# Substitutions in a minibinder against a DprA-like protein

Target, a DprA-like protein: MFYTGVGSRETPGHICELLTKVASKLARLGWVVRTGGAQGADEAFLAGCNGRTENFIPWNGFGSYGGVVPDLNRNWEYLQSVENVNPLIHKKETRNLDKYRGFWKLQARNVSQVLGLNLDTPSKFCILYAPTTSTGVSGGTNTAYQVAVQSGIPCFNLFDPAVVARFEKFVSE

Starting minibinder, 83 residues: EEENEEELELLRELLRLLAKAVTNGEDISWAAFQVAALESEVESPSVRKIFDFIFDFIAKKLRSGRDTFTEEDVEEILARIRR

Co-folded model of the target and the binder:
């Protein structure tokens, strides 16, 4: 059974500690976390998951944990149907400009964090940390969030203190 | 398919959890998480199908804009399971 664990590179230390505990408990329960190997929240999930992960990275050598680079072109085409993502995703020139080379690959890989390597195994739920916005969440985490929302996947954002309290109780049980 | 008493107790715990969610006014998204967490302990395919149904019911309510879990939701779940 798969879940998505993602979030901001600026995720606060105390949230990262909680995410690692959550990942540890879910790993003991047999869950596999999908994440992306970035600093902050992604590394917190990887630190706790006891190797039970599908780590989707945008290129070989990204981060410190290794992982799998998905079919970035197929995933980018999928993103063309996803609402409320960064407007650059829907501009046809973005993949052709060198200044966006890292951006488009990072965004494309985020699809697999939610839907799996071949987009046919959606995660059961999504745990994340990112500040909320009027249409979603801030930063690159928003792409995974919007894919999850569009797929009907429950999302839990630890930016909300009520969500933090619920996960604190979960890990203490 | 072999069922065990431990997996039947997990189903009973699920029903108690749903009843508490109604009583406490818990949001529907957290109910979905708790169902998923209990399902991970289920080995029987027939019991897992019941958990999958309950999870999908809750997820559909979440997509429709519901933010709380109600007695009517529990009654609808129970009616479906009895069939």
């Amino acid at each position: 059974m798969f879940y998505t664990g993602v979030g901001s590179r600026e995720t606060p230390g105390h949230i990262c500690e909680l995410l690692t505990k959550v990942a540890s408990k879910l790993a003991r329960l047999g869950w596999v976390v999908r994440t992306g190997g970035a600093q902050g929240a992604d590394e917190a999930f990887l630190a706790g998951c006891n190797g039970r992960t599908e780590n989707f990275i945008p290129w070989n050598g990204f981060g410190s944990y290794g992982g799998v680079v998905p079919d970035l072109n197929r995933n980018w085409e999928y993103l063309q149907s996803v609402e409320n993502v960064n407007p650059l995703i829907h501009k046809k020139e973005t993949r052709n400009l060198d200044k966006y080379r890292g951006f488009w690959k990072l965004q494309a890989r985020n699809v697999s964090q939610v839907l799996g390597l071949n987009l046919d195994t959606p995660s059961k739920f999504c745990i994340l940390y990112a500040p909320t916005t009027s249409t979603g969440v801030s930063g690159g985490t928003n792409t995974a969030y919007q894919v999850a929302v569009q797929s009907g996947i429950p999302c839990f954002n630890l930016f909300d203190p009520a969500v933090v309290a619920r996960f604190e109780k979960f890990v203490s049980e | 398919e072999e069922e065990n008493e431990e997996e039947l107790e997990l189903l009973r715990e699920l029903l108690r959890l749903l009843a508490k969610a109604v009583t406490n006014g818990e949001d529907i998204s957290w109910a979905a998480f708790q169902v998923a967490a209990l399902e991970s302990e289920v080995e029987s395919p027939s019991v897992r199908k019941i958990f999958d149904f309950i999870f999908d019911f809750i997820a559909k309510k979440l997509r429709s804009g519901r933010d709380t879990f109600t007695e009517e939701d529990v009654e609808e779940i129970l009616a479906r399971i009895r069939r």

The site on the target combined a hydrophobic patch (L26, L29, W31, F125, P154, F156, V163, F167 and F170) with the basic residues K124, R166 and K169, together with M1 and the stretch from Q150 to G152. Every structure and effect below was computed, and none was measured.

The starting binder met this site mainly through helices 2 and 3. Its helix 2 laid W30, F33 and A36 against the target's aromatic rings, while helix 3 contacted target K124, G152 and P154. Each round modified the working design, meaning the best design up to that point, and was compared with it.

## Round 1: R63K

The substitution R63K, in binder helix 3, was predicted to be neutral. Arginine had rested against target G152, and lysine did the same, suggesting that either long, basic side chain could serve beside this loop. The starting sequence remained the working design.

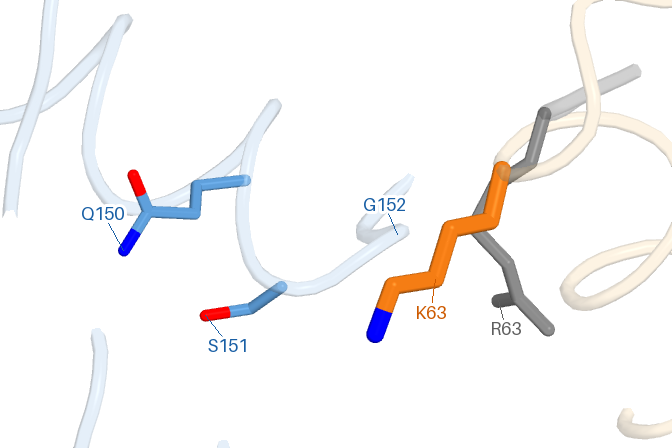
R63K beside target Q150, S151 and G152, with the old side chain in gray, the new one in orange and target residues in blue. Only one of the repeated predictions is pictured each time, with dashes for its possible hydrogen bonds; a bond that most other predictions lack is treated as absent in the text.

## Round 2: F33Q, A36K and R63K

Together, F33Q, A36K and R63K had a strongly negative predicted effect and were discarded. Binder F33 had nestled among target F125, F156, F167 and F170, A36 against target W31 and F125, and R63 against target G152. The variant could not be placed reliably on the target. Since R63K alone had been neutral, the likely cause was putting polar or charged groups against the aromatic patch, although the shares of F33Q and A36K could not be separated.

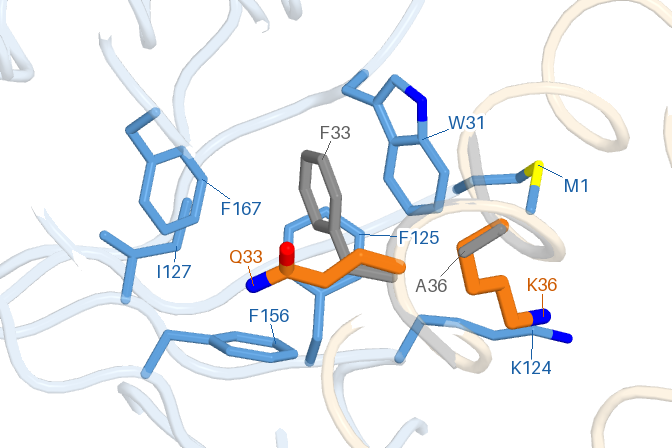
F33Q and A36K overlaid on the earlier design's pose, with target residues including W31, F125, F156 and F167.

## Round 3: A36N

A36N, in helix 2, was predicted to be strongly deleterious and was not kept. The alanine methyl had lain against target W31 and F125, whereas asparagine left the binding mode uncertain. An amide is both larger and costly to remove from water, so it probably suited this close, nonpolar contact poorly.

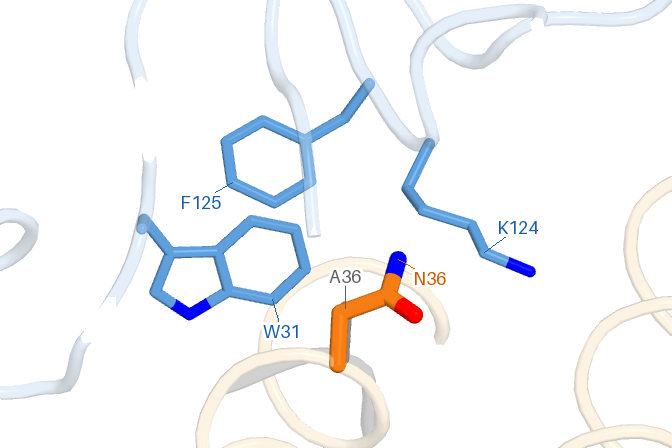
A36N with target W31, K124 and F125.

## Round 4: L15H

For L15H, in helix 1, the predicted effect was neutral. Neither leucine nor histidine made a lasting contact with the target, which may explain the tolerance. Elsewhere, binder R63 gained a contact with target S151, without an overall benefit. The working design kept L15.

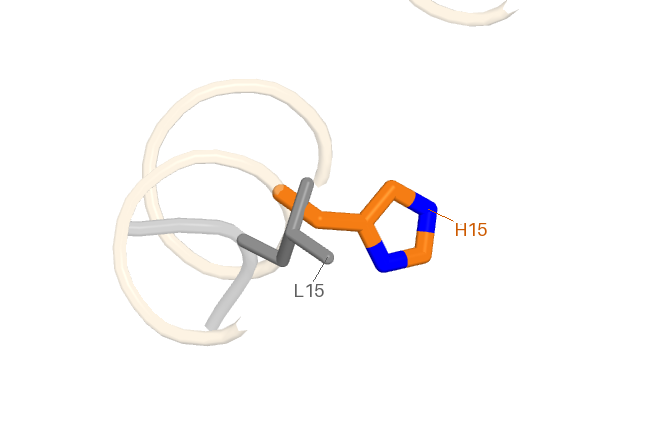
L15H, with no target residue near enough to be drawn.

## Round 5: D27I

The loop substitution D27I had a negative predicted effect. Aspartate, just ahead of binder helix 2, had formed a salt bridge with target R166, and the isoleucine variant gave no dependable model of the complex. Isoleucine cannot pair with a charge, so loss of that bridge was a plausible cause. D27 stayed.

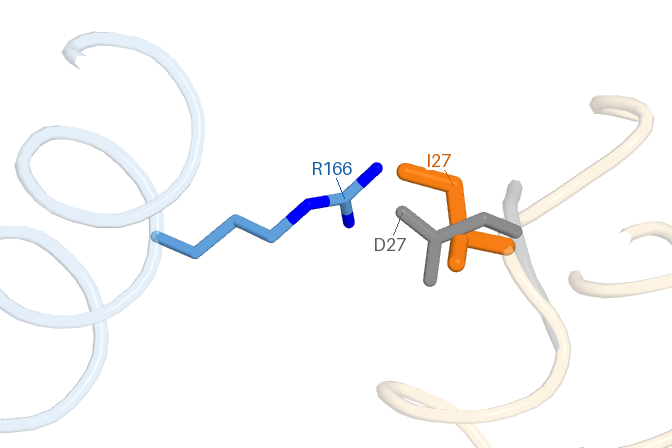
D27I beside target R166.

## Round 6: F33W

F33W was predicted to be deleterious and was set aside. Phenylalanine had fitted among target F125, F156, F167 and F170, but with tryptophan the binder's position was unresolved. Aromatic character alone was apparently insufficient, and the larger indole may have exceeded the space between the target's rings.

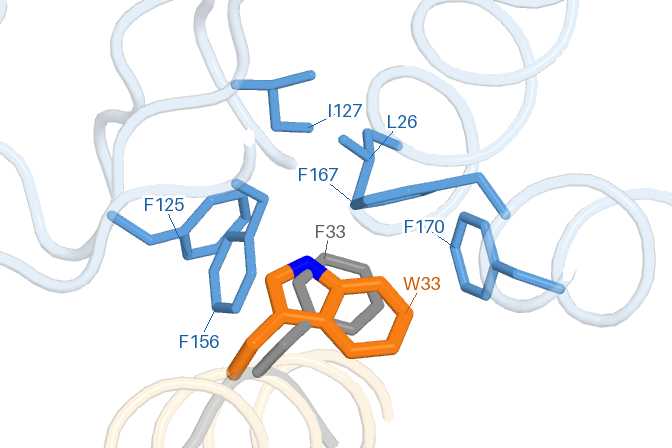
F33W among target L26, F125, I127, F156, F167 and F170.

## Round 7: F33Y

With F33Y, the predicted effect was strongly negative. Binder F33 had occupied the target's phenylalanine cluster, and no trustworthy arrangement emerged for tyrosine. Its hydroxyl adds length and needs a hydrogen-bond partner, which those rings would hardly supply. Read alongside F33W, this suggested a pocket sensitive to both size and polarity, and F33 was retained.

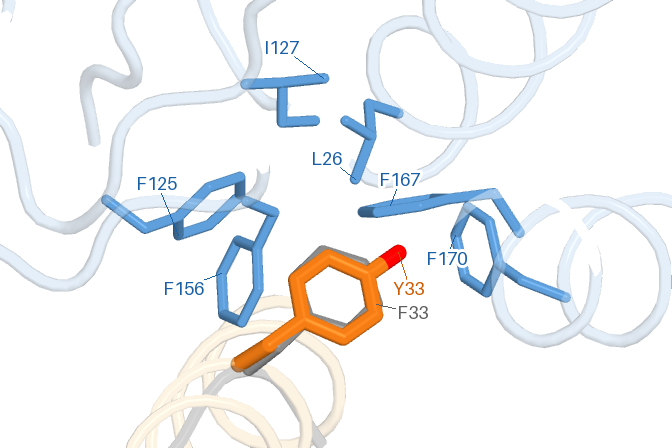
F33Y among target L26, F125, I127, F156, F167 and F170.

## Round 8: A36M

A36M was predicted to be deleterious, so alanine remained. The original side chain had sat against target W31 and F125, while the methionine variant was too uncertainly placed to assign contacts. As methionine is hydrophobic, lack of room seemed the likelier problem. Added polarity could then account for the heavier penalty with asparagine.

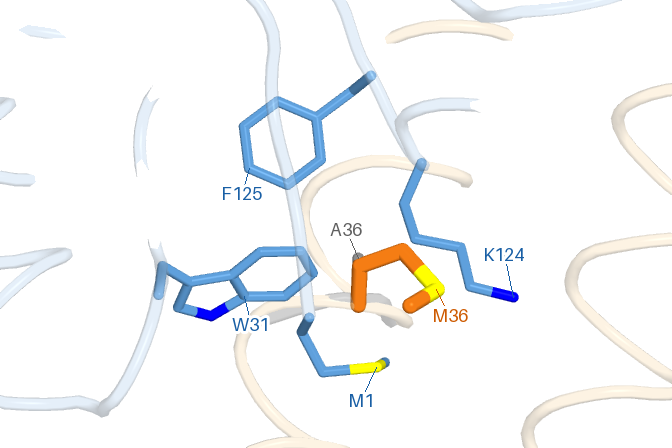
A36M with target M1, W31, K124 and F125.

## Round 9: A59V

A59V, in helix 3, was predicted to be beneficial. Alanine had only grazed target G152, whereas valine packed against target P154. Its extra methyl groups probably closed a gap over the nonpolar proline ring. The variant became the working design.

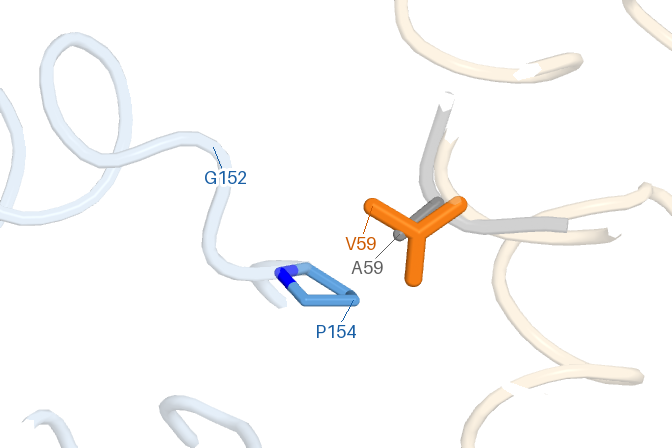
A59V beside target G152 and P154.

## Round 10: F55H

The predicted effect of F55H, also in helix 3, was negative. Phenylalanine had leaned on target K124 and P154, and with histidine no reliable docking was found. The smaller, more polar ring may have been a poorer partner for proline and for the hydrocarbon stem of lysine. The substitution was dropped.

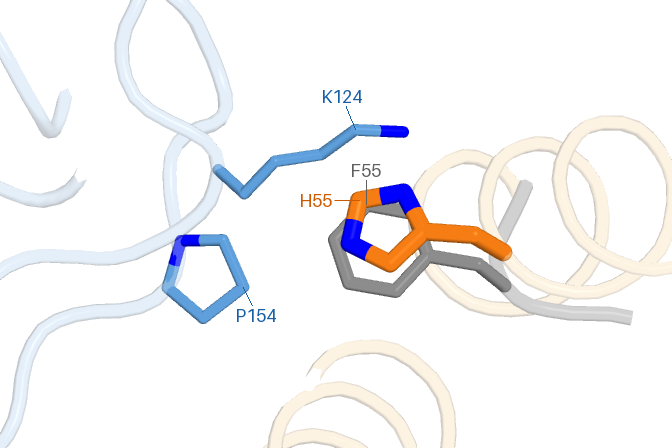
F55H beside target K124 and P154.

## Round 11: F55E

F55E was predicted to be deleterious and was not carried forward. Glutamate exchanged the phenyl ring's packing against target K124 and P154 for a salt bridge with K124. Meanwhile, binder D52 lost its own bridge to that lysine, and binder V59 lost contact with target P154, although binder A32 gained it. The new ion pair thus appeared merely to replace an existing one, at the expense of nonpolar packing.

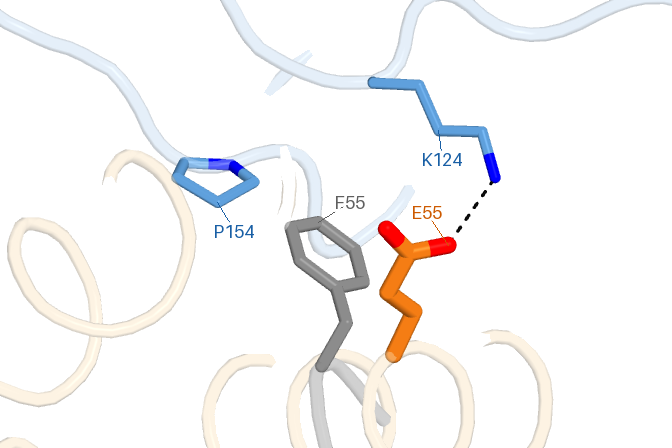
F55E beside target K124 and P154.

## Round 12: A32E, F33L and E39F

Combining A32E, F33L and E39F in helix 2 gave a strongly negative predicted effect. In the working design, A32 had brushed target P154, F33 had filled the aromatic cluster, and E39 had touched target M1 and paired with target K124. The variant's contacts could not be established. A new charge near the hydrophobic patch, a smaller residue in the pocket and a missing salt bridge could each have contributed. None of the substitutions was kept.

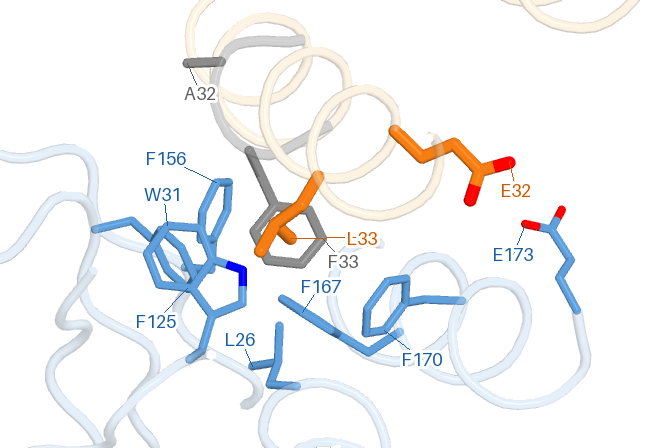
F33L and A32E with target residues including W31, F125, F156, F167 and F170.

## Round 13: S40T

S40T, in helix 2, was predicted to be deleterious. In the working design, serine had packed against target L29 and W31, hydrogen bonding to W31 and to the L29 backbone. Threonine preserved only the packing on W31, perhaps because its methyl group kept the hydroxyl from orienting suitably. A new hydrogen bond from binder R63 to the backbone of target S151 did not compensate, and S40 stayed.

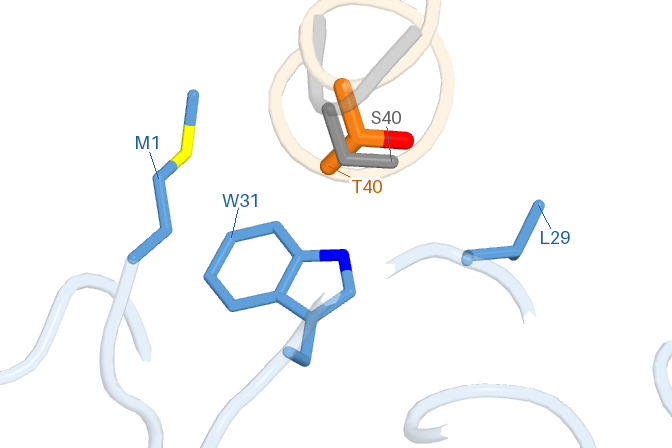
S40T with target M1, L29 and W31.

## Round 14: A37I

For A37I, in helix 2, the predicted effect was strongly positive. Alanine had scarcely reached target L29, W31 and F170, while isoleucine settled against target W31, F125 and F170. Filling this hydrophobic space apparently outweighed the loss of the hydrogen bond between binder S40 and the target L29 backbone. Unlike neighbouring A36, which was already in close contact, A37 seemed to have had room to grow. A37I joined A59V in the working design.

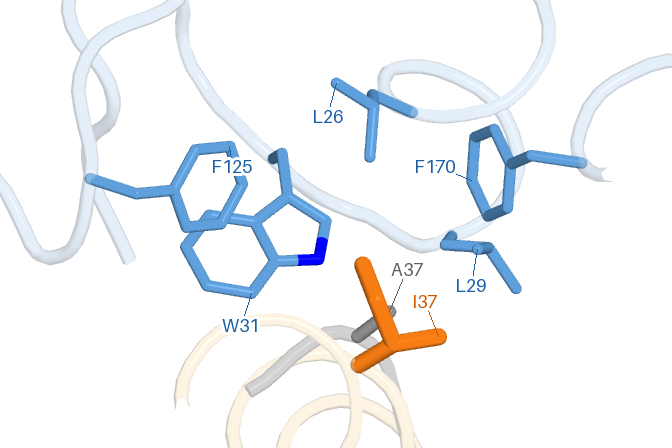
A37I with target L26, L29, W31, F125 and F170.

## Round 15: S29Y, I37V and E39N

As a set, S29Y, I37V and E39N were predicted to be deleterious and were discarded. Tyrosine lay against target F156, as serine had. Valine still reached target F170 but no longer W31 or F125, and asparagine gave up the glutamate's contacts with target M1 and K124. Binder D52 also lost its bridge to target K124, while binder E41 gained contact with target L29. Reduced packing and lost charge pairing were both plausible causes, and no single substitution could be blamed.

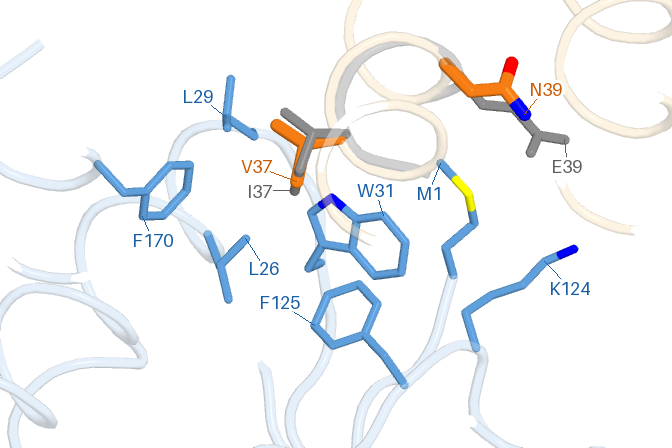
I37V and E39N with target residues including M1, W31, K124, F125 and F170.

## Round 16: A21S, S29A and Q34D

Together, A21S, S29A and Q34D had a positive predicted effect. Position 21, in helix 1, had no persistent target contact before or after, and position 29 stayed against target F156. Aspartate at 34, in helix 2, formed a salt bridge with target R166, where glutamine had made no stable contact.

Nearby, binder E26 replaced D27 as a partner of target R166, and binder W30 gained contact with target V163. Binder K20 also came close to target K169, a potentially repulsive pairing. Better charge matching around the arginine may have helped, but the gain could be assigned only to the whole set. All three substitutions entered the working design.

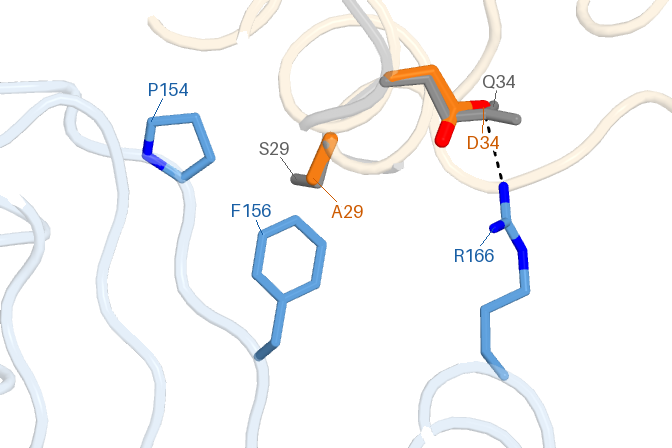
S29A and Q34D with target P154, F156 and R166.

## Round 17: F55H

On the updated working design, F55H was again predicted to be deleterious. Phenylalanine had packed against target K124, and histidine kept that contact while adding a hydrogen bond to the lysine's backbone. Binder A32 and V59 gained contacts with target P154 and G152, respectively, and binder K20 moved away from target K169. These seemingly favorable changes did not explain the outcome. F55 was retained.

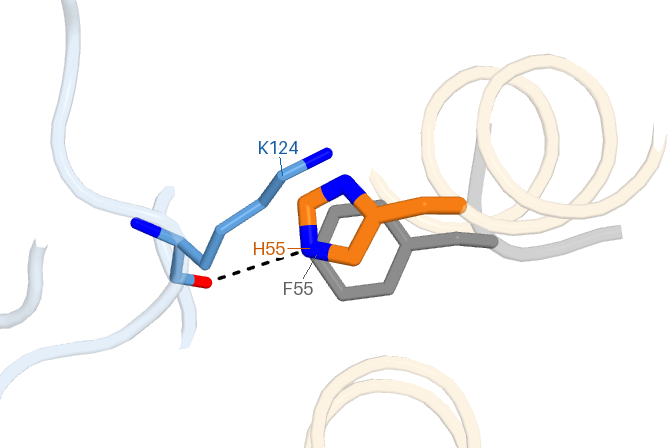
F55H beside target K124.

## The resulting design

The best design overall came from round 16 and carried A21S, S29A, Q34D, A37I and A59V. Their combined predicted effect relative to the start was strongly positive, and the interface was modelled with confidence.

Final sequence: EEENEEELELLRELLRLLAKSVTNGEDIAWAAFDVAILESEVESPSVRKIFDFIFDFIVKKLRSGRDTFTEEDVEEILARIRR

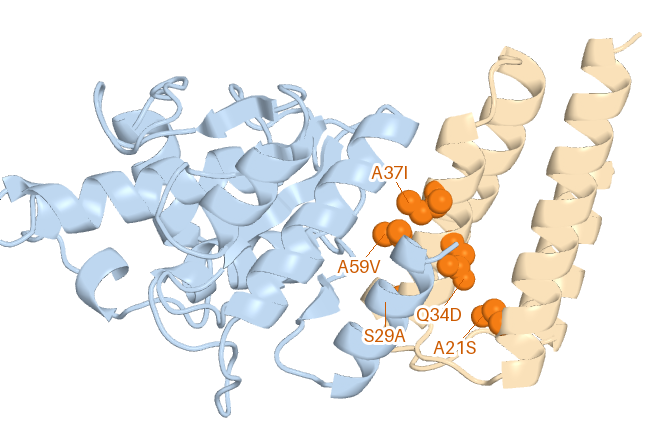
The whole final complex, with the target in pale blue, the binder in pale orange and side chains that differ from the start as orange spheres.

## What this target wants from a binder

The predictions favored a closely fitted hydrophobic face on binder helix 2. At its center were phenylalanine at 33, within the target's phenylalanine cluster, a small alanine at 36, and isoleucine at 37 reaching target W31, F125 and F170. Binder W30 extended this face, although it was never varied. On helix 3, the preferred residues were phenylalanine at 55 against target K124 and valine at 59 against target P154.

Around that core, the predictions favored serine at binder position 40, hydrogen bonded to target W31, and acidic side chains facing the target's basic ones. In the final model, binder E39 and D52 paired with target K124, and binder E26 and D34 with target R166, though their individual contributions were not isolated.

The binder changes to avoid, according to the predictions, were larger rings at 33, larger or polar side chains at 36, polar replacements at 55, threonine at 40 and isoleucine in place of the acid at 27. Added hydrophobic bulk was favored where an alanine fell just short of a nonpolar surface, as at 37 and 59, and disfavored where the side chain was already well packed, as at 33 and 36.